# Fitting a nanobody to a strand-rich face of an aminopeptidase

A site built mostly of beta strands poses a mixed chemical problem. Exposed backbone groups need hydrogen-bond partners, nonpolar side chains need cover, and the charges between them are costly to strip of water. The target here, an aminopeptidase from Bifidobacterium (possibly a single domain of it), presents such a surface to a nanobody.

Target sequence: MTTEANDQPEPVIWFEGTLIRDPQPHGGQDDWLLETLADADGPKITIHASGEDHSANIRDNAHRGSRLMVKGTAGDEGSGIDIEATSLAFDPSHDEPDGEQ

Starting nanobody: EVQLVESGGGLVQAGGSLRLSCAASGFTVPIEYMDWYRQAPGKQRVVVASIKNDGSAYYSNSVKGRFTISRDNAKNTVYLQMNSLKPEDTAVYYCAARTKVGLFLYNEYWGQGTQVTVSS

Structure prediction before any mutation:
Amino acid sequence: MTTEANDQPEPVIWFEGTLIRDPQPHGGQDDWLLETLADADGPKITIHASGEDHSANIRDNAHRGSRLMVKGTAGDEGSGIDIEATSLAFDPSHDEPDGEQ
Amino acid sequence: EVQLVESGGGLVQAGGSLRLSCAASGFTVPIEYMDWYRQAPGKQRVVVASIKNDGSAYYSNSVKGRFTISRDNAKNTVYLQMNSLKPEDTAVYYCAARTKVGLFLYNEYWGQGTQVTVSS
């Protein structure tokens, strides 16, 4: 048993960027929007992440200024979402110490 | 022919350490990122750590502070040093390589996986 059920043969989306504000709730519980930039002068990339595991990771690690890497798929046309996240990781060398809220 | 070969998995007691290796061969273009994923029984395969060819490293929350990813570009080999292992770390660990195709787009190549079992 090896791999992804439906990801052949397409290339995958991987995005690396910096949160430009704190994660925003989206619709229901465990749904988040992450607004990011890859470069200071580049376009804003909006990432949707849902589910308990993503929500816990975001609550524990994600703040304005956090650097992240996300694997995902393209968002639906017209949704306002550029990437639907399937995996999230944060760069600890770019985080401020976990602070008080 | 592209190949990724993992090694270093096994059985270890909680609190112990393991070092995984993954050697990539057959690539004709640069490997921009190498990644470690894991898949526990009944769960989705998720990224654990990623490292770019410039040494920038990224970690999931569940492993930061305990695992260290590193990379030897001359050997196209990625390593995962896993310390302070917990039973929750039990999974098949997969090595992946990403080569850039376009903006935010990559081809992904996968190894067969190596089992890590952490006993209490």

Residues are numbered sequentially along each chain, without an antibody numbering scheme. All structures and shifts in binding come from a computational model that assesses predicted interfaces, and none is measured.

At the start, the binder's CDR3 loop pairs its backbone with target Val12 and Trp14, while CDR1 and CDR2 meet target Glu16 and Met69. Each design modifies the running best, initially the starting nanobody, and its changes carry forward only if it takes that place.

## 1. R98H + Y106F

Binder Arg98 and Tyr106, both in CDR3, lie against target Trp14, and Tyr106 also forms a backbone hydrogen bond with target Val12. With histidine and phenylalanine in their places, the modelled interaction is essentially unchanged, so the starting nanobody stays.

Both new residues keep these contacts. Binder Tyr33 and Asp35 now touch Trp14, while binder Glu108 loses its hydrogen bond to it, and these shifts may cancel.

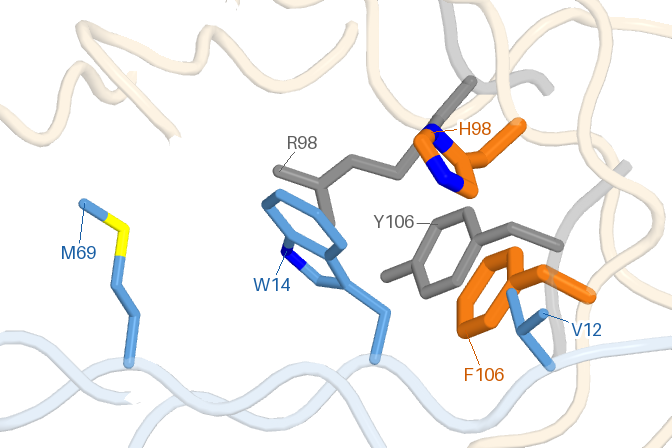
R98H + Y106F near target Val12, Trp14 and Met69, with old side chains gray, new ones orange and target residues blue. Only one of the repeated predictions is pictured each time, with dashes for its possible hydrogen bonds; the text goes by what most predictions agree on, which may be fewer bonds.

## 2. V29T + R98H

Binder Val29 in CDR1 has no lasting contact with the target, whereas Arg98 rests on target Trp14. The modelled interface improves, and this design becomes the running best.

Thr29 also stays clear of the target, and His98 remains on Trp14, whose contacts shift as in design 1. Binder Tyr58 gains target Phe90, while binder Ser50 and Phe104 lose target Met69 and Ile45, respectively. Neither change is tested alone, so the gain belongs to the pair.

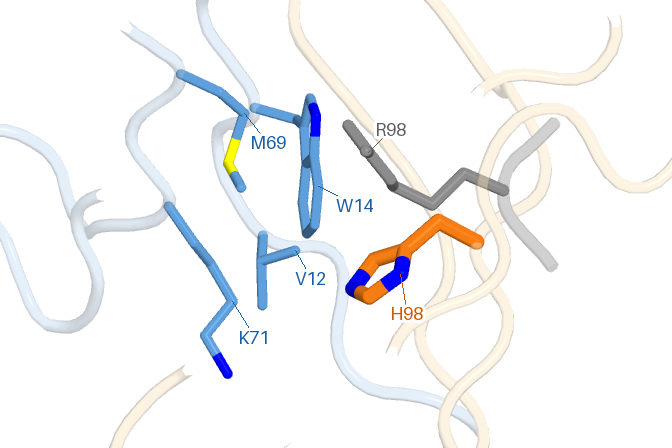
R98H beside target Val12, Trp14, Met69 and Lys71.

## 3. L103E

This change puts a negative charge in CDR3 at binder Leu103, which has no stable target partner. The modelled interaction gets stronger, and Glu103 is carried forward.

The glutamate finds no partner either, but binder Tyr37 in the framework gains a hydrogen bond to target Lys71. A water-loving side chain may suit this loop position better, although the contacts offer no direct explanation.

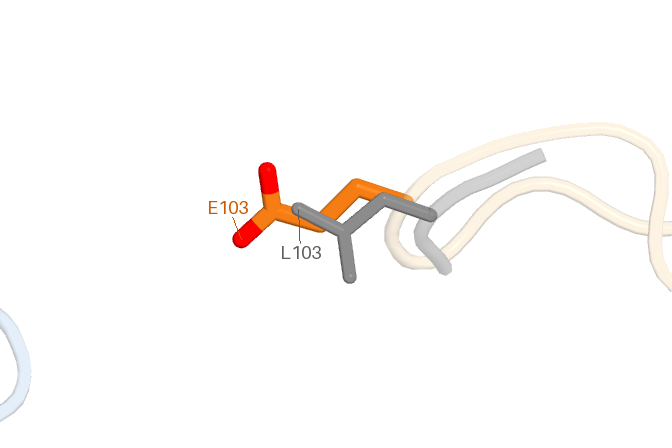
L103E, with no target residue near enough to be drawn.

## 4. G102S + Y106F

In CDR3, binder Gly102 makes no persistent target contact, while Tyr106 pairs with the backbone of target Val12 and leans on Trp14. The design scores above the running best and replaces it.

Ser102 adds no contact, and Phe106 does what tyrosine did, so the hydroxyl appears dispensable. Serine might restrict the loop's flexibility, but its effect cannot be separated from that of Y106F.

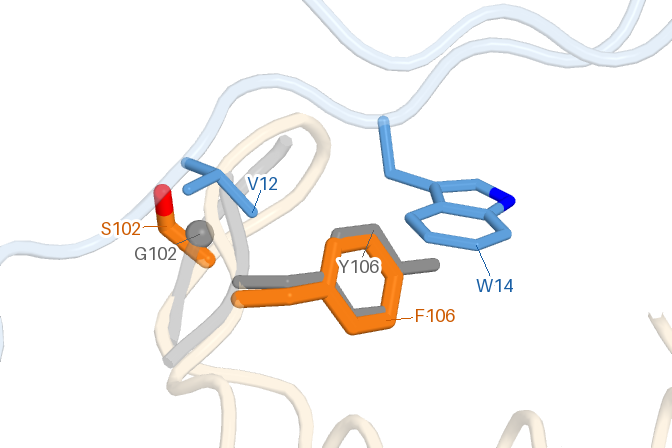
G102S + Y106F with target Val12 and Trp14.

## 5. H98D + E108A

Binder His98 touches target Trp14, and binder Glu108, further along CDR3, forms a salt bridge with target Lys71. The modelled interface deteriorates sharply, and both changes are dropped.

Asp98 hydrogen-bonds to Trp14, and Ala108 touches target Val12 and pairs with the backbone of Glu10. However, the salt bridge is gone, and binder Lys52 and Tyr58 lose packing against target Glu16. Those losses may outweigh the new bonds, though either change could be responsible.

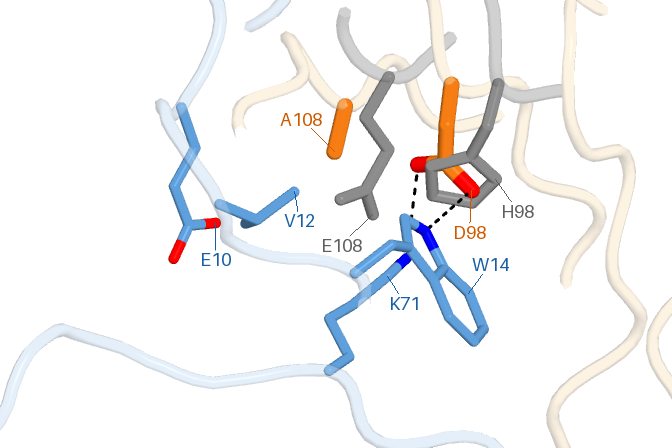
H98D + E108A among target Glu10, Val12, Trp14 and Lys71.

## 6. H98L + N107I

Two polar CDR3 residues become aliphatic: binder His98, which lies on target Trp14, and Asn107, which only grazes target Pro11. The modelled interaction gets weaker, leaving the running best in place.

Leu98 still meets Trp14, and Ile107 covers target Pro9 and Pro11. Hydrogen bonds appear to target Arg67 and Asp60, but the one from binder Tyr37 to target Lys71 disappears. Added nonpolar contact apparently fails to repay what the pair disturbs.

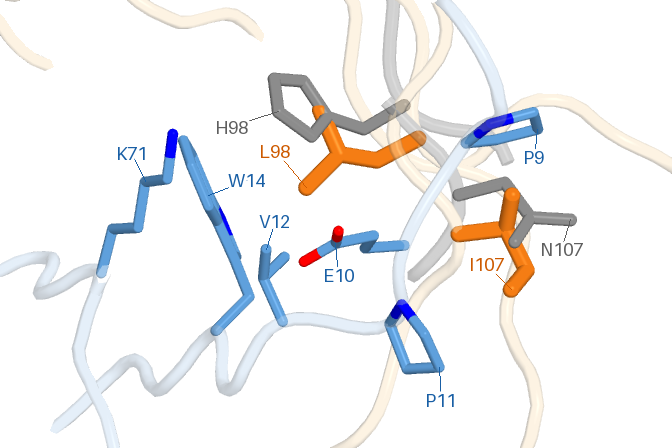
H98L + N107I with target Pro9, Pro11, Trp14 and Lys71.

## 7. Y58H

Binder Tyr58 in CDR2 hydrogen-bonds to target Glu16 and lies across Arg67 to Met69 and Ala89 to Asp91. With histidine here, the design scores far below the running best and is set aside.

The model no longer places the binder reliably, so new contacts cannot be read. The smaller, more polar ring probably cannot both cover this patch and reach Glu16.

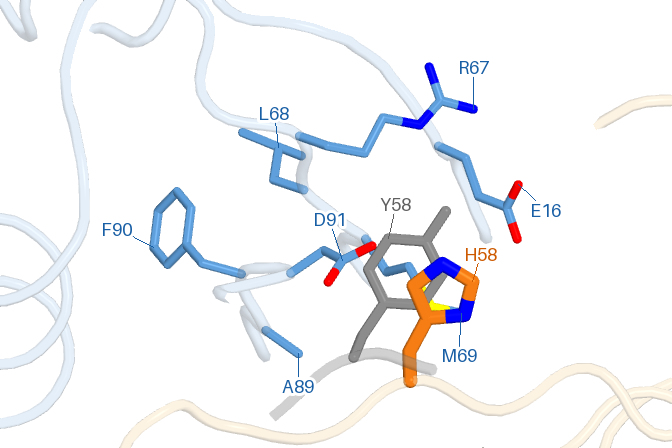
Y58H with target Glu16, Arg67 to Met69 and Ala89 to Asp91.

## 8. Y59T

The next CDR2 residue, binder Tyr59, pairs its backbone with target Phe90 and rests against Pro92. Threonine makes the modelled interaction much weaker and is not kept.

No dependable binding arrangement emerges. Threonine has the same backbone groups, which suggests that the side chain matters, perhaps because an aromatic face packs well against proline.

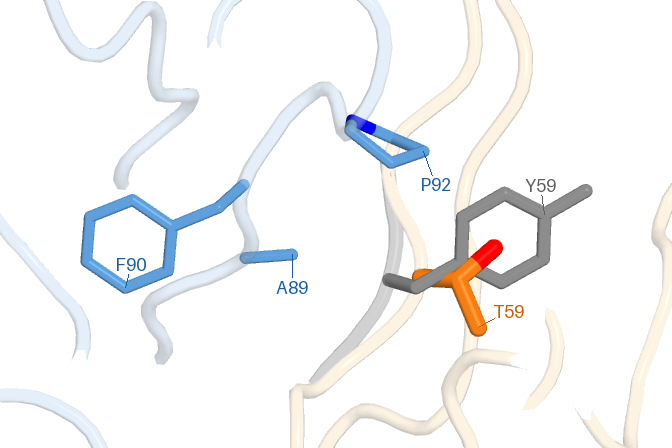
Y59T laid onto the earlier design's pose, near target Ala89, Phe90 and Pro92.

## 9. Y33N + E108W

Binder Tyr33 in CDR1 touches target Trp14 and hydrogen-bonds to Glu16, while binder Glu108 pairs with the charge of target Lys71. The modelled interface deteriorates greatly, and the running best stands.

The binder's placement becomes uncertain. Trading a salt bridge for a bulky indole is a plausible cause, but the shortening at position 33 may also contribute.

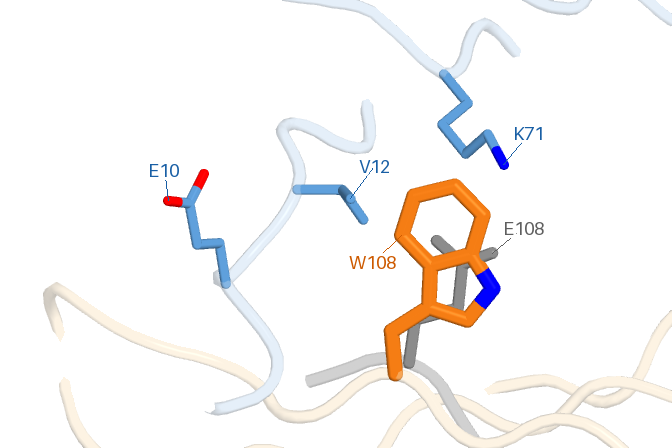
E108W superimposed on the earlier design's pose, beside target Glu10, Val12 and Lys71.

## 10. F104E

In CDR3, binder Phe104 forms a backbone hydrogen bond with target Trp14 and contacts Phe15. The glutamate design scores about level with the running best, which keeps its phenylalanine.

Glu104 preserves the backbone bond but gives up Phe15. That so different a side chain is tolerated suggests that this position works mainly through its backbone.

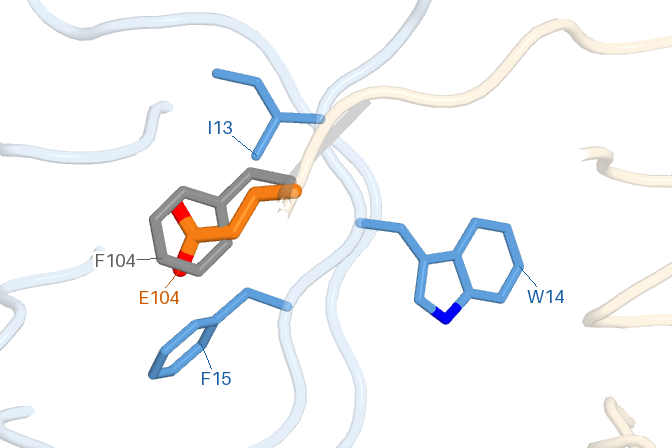
F104E alongside target Ile13, Trp14 and Phe15.

## 11. Y59E

Glutamate replaces binder Tyr59, the partner of target Phe90 and Pro92. The modelled interaction gets far weaker, so tyrosine stays.

Glu59 retains both the backbone bond and the proline contact, but binder Lys64 in the framework loses its salt bridge to target Asp95. Loss of the ring may hurt as it seems to with threonine, and a new negative charge may be unwelcome near this acidic stretch.

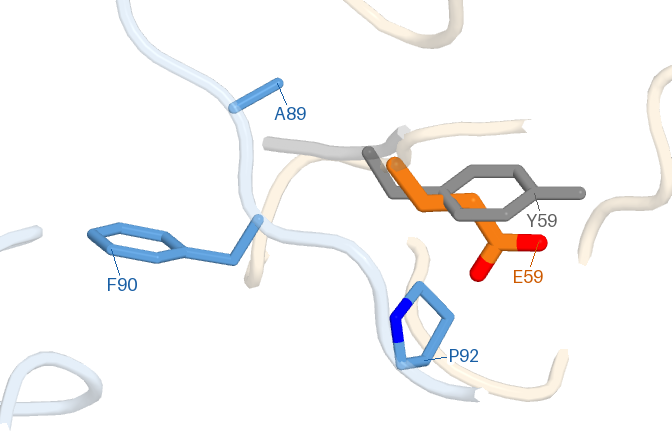
Y59E next to target Ala89, Phe90 and Pro92.

## 12. Y33V

Binder Tyr33, which contacts target Trp14 and hydrogen-bonds to Glu16, becomes a small nonpolar residue. The modelled interface holds roughly steady, and the change is not adopted.

Val33 keeps Trp14 and loses Glu16. Binder Lys52 gains contact with Trp14 as His98 loses it, and binder Asn107 and Tyr109 reach target Pro9. These adjustments may compensate for the missing hydrogen bond.

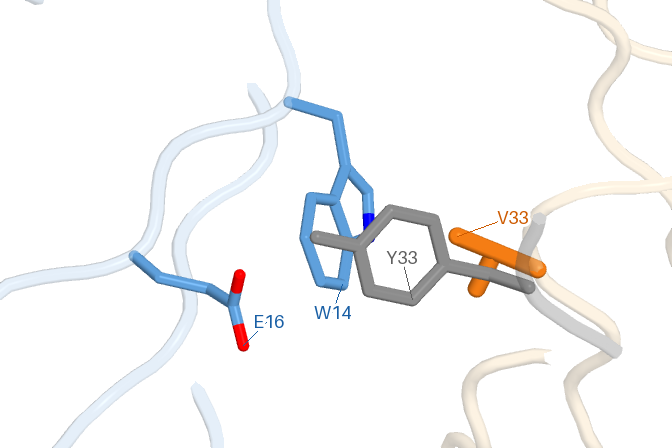
Y33V with target Trp14 and Glu16.

## 13. F104Y

This change adds a hydroxyl to binder Phe104, which pairs with the backbone of target Trp14 and touches Phe15. Little happens to the modelled interaction, and Phe104 remains.

Tyr104 keeps both contacts. Together with design 10, this points to a position with little side-chain preference.

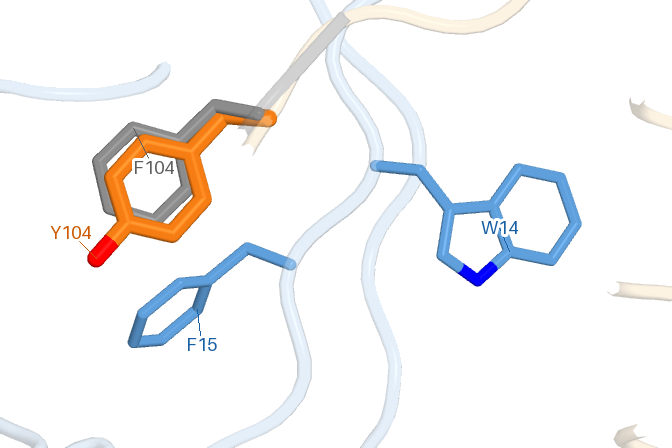
F104Y beside target Trp14 and Phe15.

## 14. D35W

Binder Asp35 in CDR1 is a short residue lying against target Trp14. With tryptophan here, the modelled interface deteriorates markedly, and the change is discarded.

Trp35 reaches target Met69 as well as Trp14. Yet binder Phe104 and Leu105 lose target Phe15 and Ile13, binder Tyr58 loses packing with target Glu16, and binder Glu108 approaches the like charge of target Glu10. The large ring probably wedges the surfaces out of alignment.

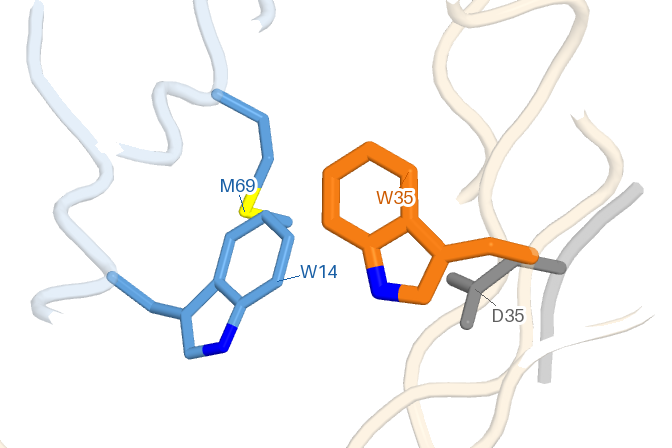
D35W with target Trp14 and Met69.

## 15. Y59I + F106I

Binder Tyr59 meets target Phe90 and Pro92, and binder Phe106 meets target Val12 and Trp14. With isoleucine at both positions, the design scores far below the running best and goes no further.

The predicted complex is too uncertain to interpret. Designs 8 and 11 make the loss of Tyr59 a likely cause, leaving the effect of Ile106 unknown.

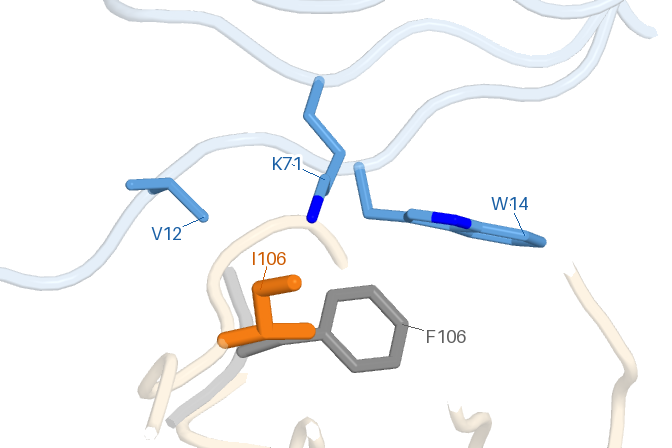
F106I near target Val12, Trp14 and Lys71.

## 16. F106L

Leucine replaces binder Phe106, which bonds to the backbone of target Val12 and lies against Trp14. The modelled interaction gets stronger, making this the running best.

Leu106 preserves both contacts. Binder Tyr33 gains a hydrogen bond to Trp14, and binder Tyr109 settles against target Pro9. A smaller nonpolar side chain may let its neighbours fit more closely around the tryptophan.

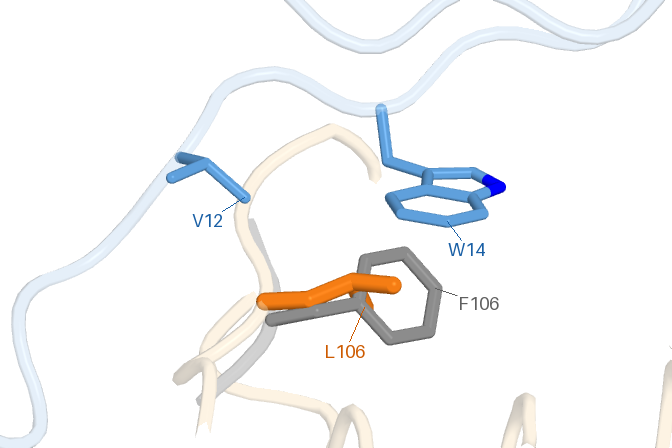
F106L beside target Val12 and Trp14.

## 17. Y58M + E108I

Binder Tyr58 bonds to target Glu16 and covers the patch around Met69, while binder Glu108 forms the salt bridge to target Lys71. The modelled interaction becomes much weaker, and neither change is retained.

The model finds no trustworthy placement. Neither nonpolar replacement can reproduce the polar bond of the old residue, so both may contribute.

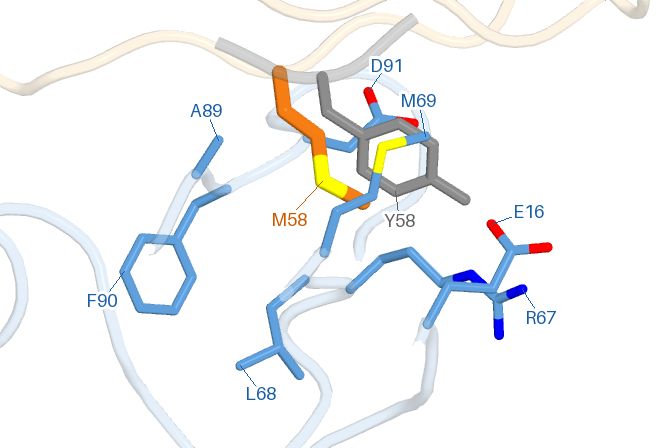
Y58M with target Glu16, Arg67 to Met69 and Ala89 to Asp91.

## 18. D35F + F104L

Binder Asp35 now only brushes target Trp14, and binder Phe104 pairs with that residue's backbone while touching target Phe15. The modelled interface deteriorates severely, so the running best is unchanged.

There is no reliable structure to inspect. Since position 104 tolerates other changes and Trp35 fares badly alone, crowding by Phe35 is the likelier explanation, though it is not isolated here.

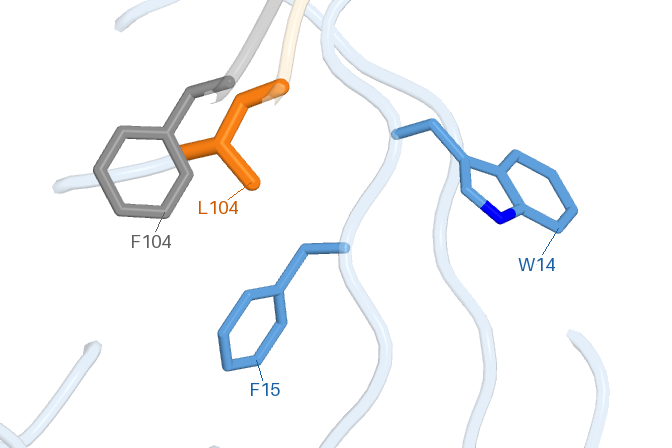
F104L with target Trp14 and Phe15.

## The final design and what the target asks for

Design 16 is the overall best and scores far above the starting nanobody in the model. Relative to the start, it carries V29T + R98H + G102S + L103E + Y106L.

Final sequence: EVQLVESGGGLVQAGGSLRLSCAASGFTTPIEYMDWYRQAPGKQRVVVASIKNDGSAYYSNSVKGRFTISRDNAKNTVYLQMNSLKPEDTAVYYCAAHTKVSEFLLNEYWGQGTQVTVSS

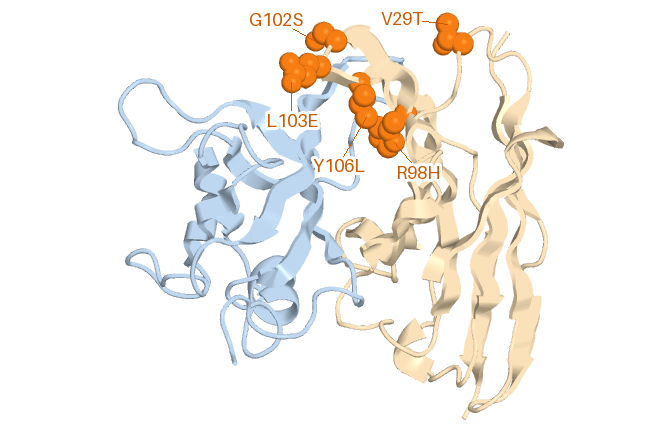
The whole final complex, with the target pale blue, the binder pale orange and side chains that differ from the start as orange spheres.

The predictions favor a binder that pairs its backbone with the target in two regions: through positions 104 and 106 to target Trp14 and Val12, and through position 59 to target Phe90. Position 104 accepts phenylalanine, tyrosine or glutamate, while 106 does best with leucine. In CDR2, tyrosine is favored at both 58 and 59, the first spanning the patch around target Met69 and bonding to Glu16, the second resting on Pro92.

Around target Trp14, the favored arrangement has histidine at binder position 98, a small residue at 35, and tyrosine or valine at 33. Binder Glu108, Lys52 and Lys64 supply opposite charges to target Lys71, Glu16 and Asp95, though none is tested alone. Polar residues suit binder positions 29, 102 and 103, away from direct contact, with the clearest evidence at 103.

The predictions argue against bulky rings at 35, against replacing either CDR2 tyrosine and, less certainly, against removing the acid at 108. Extra nonpolar contact is not expected to help if it disturbs the existing fit.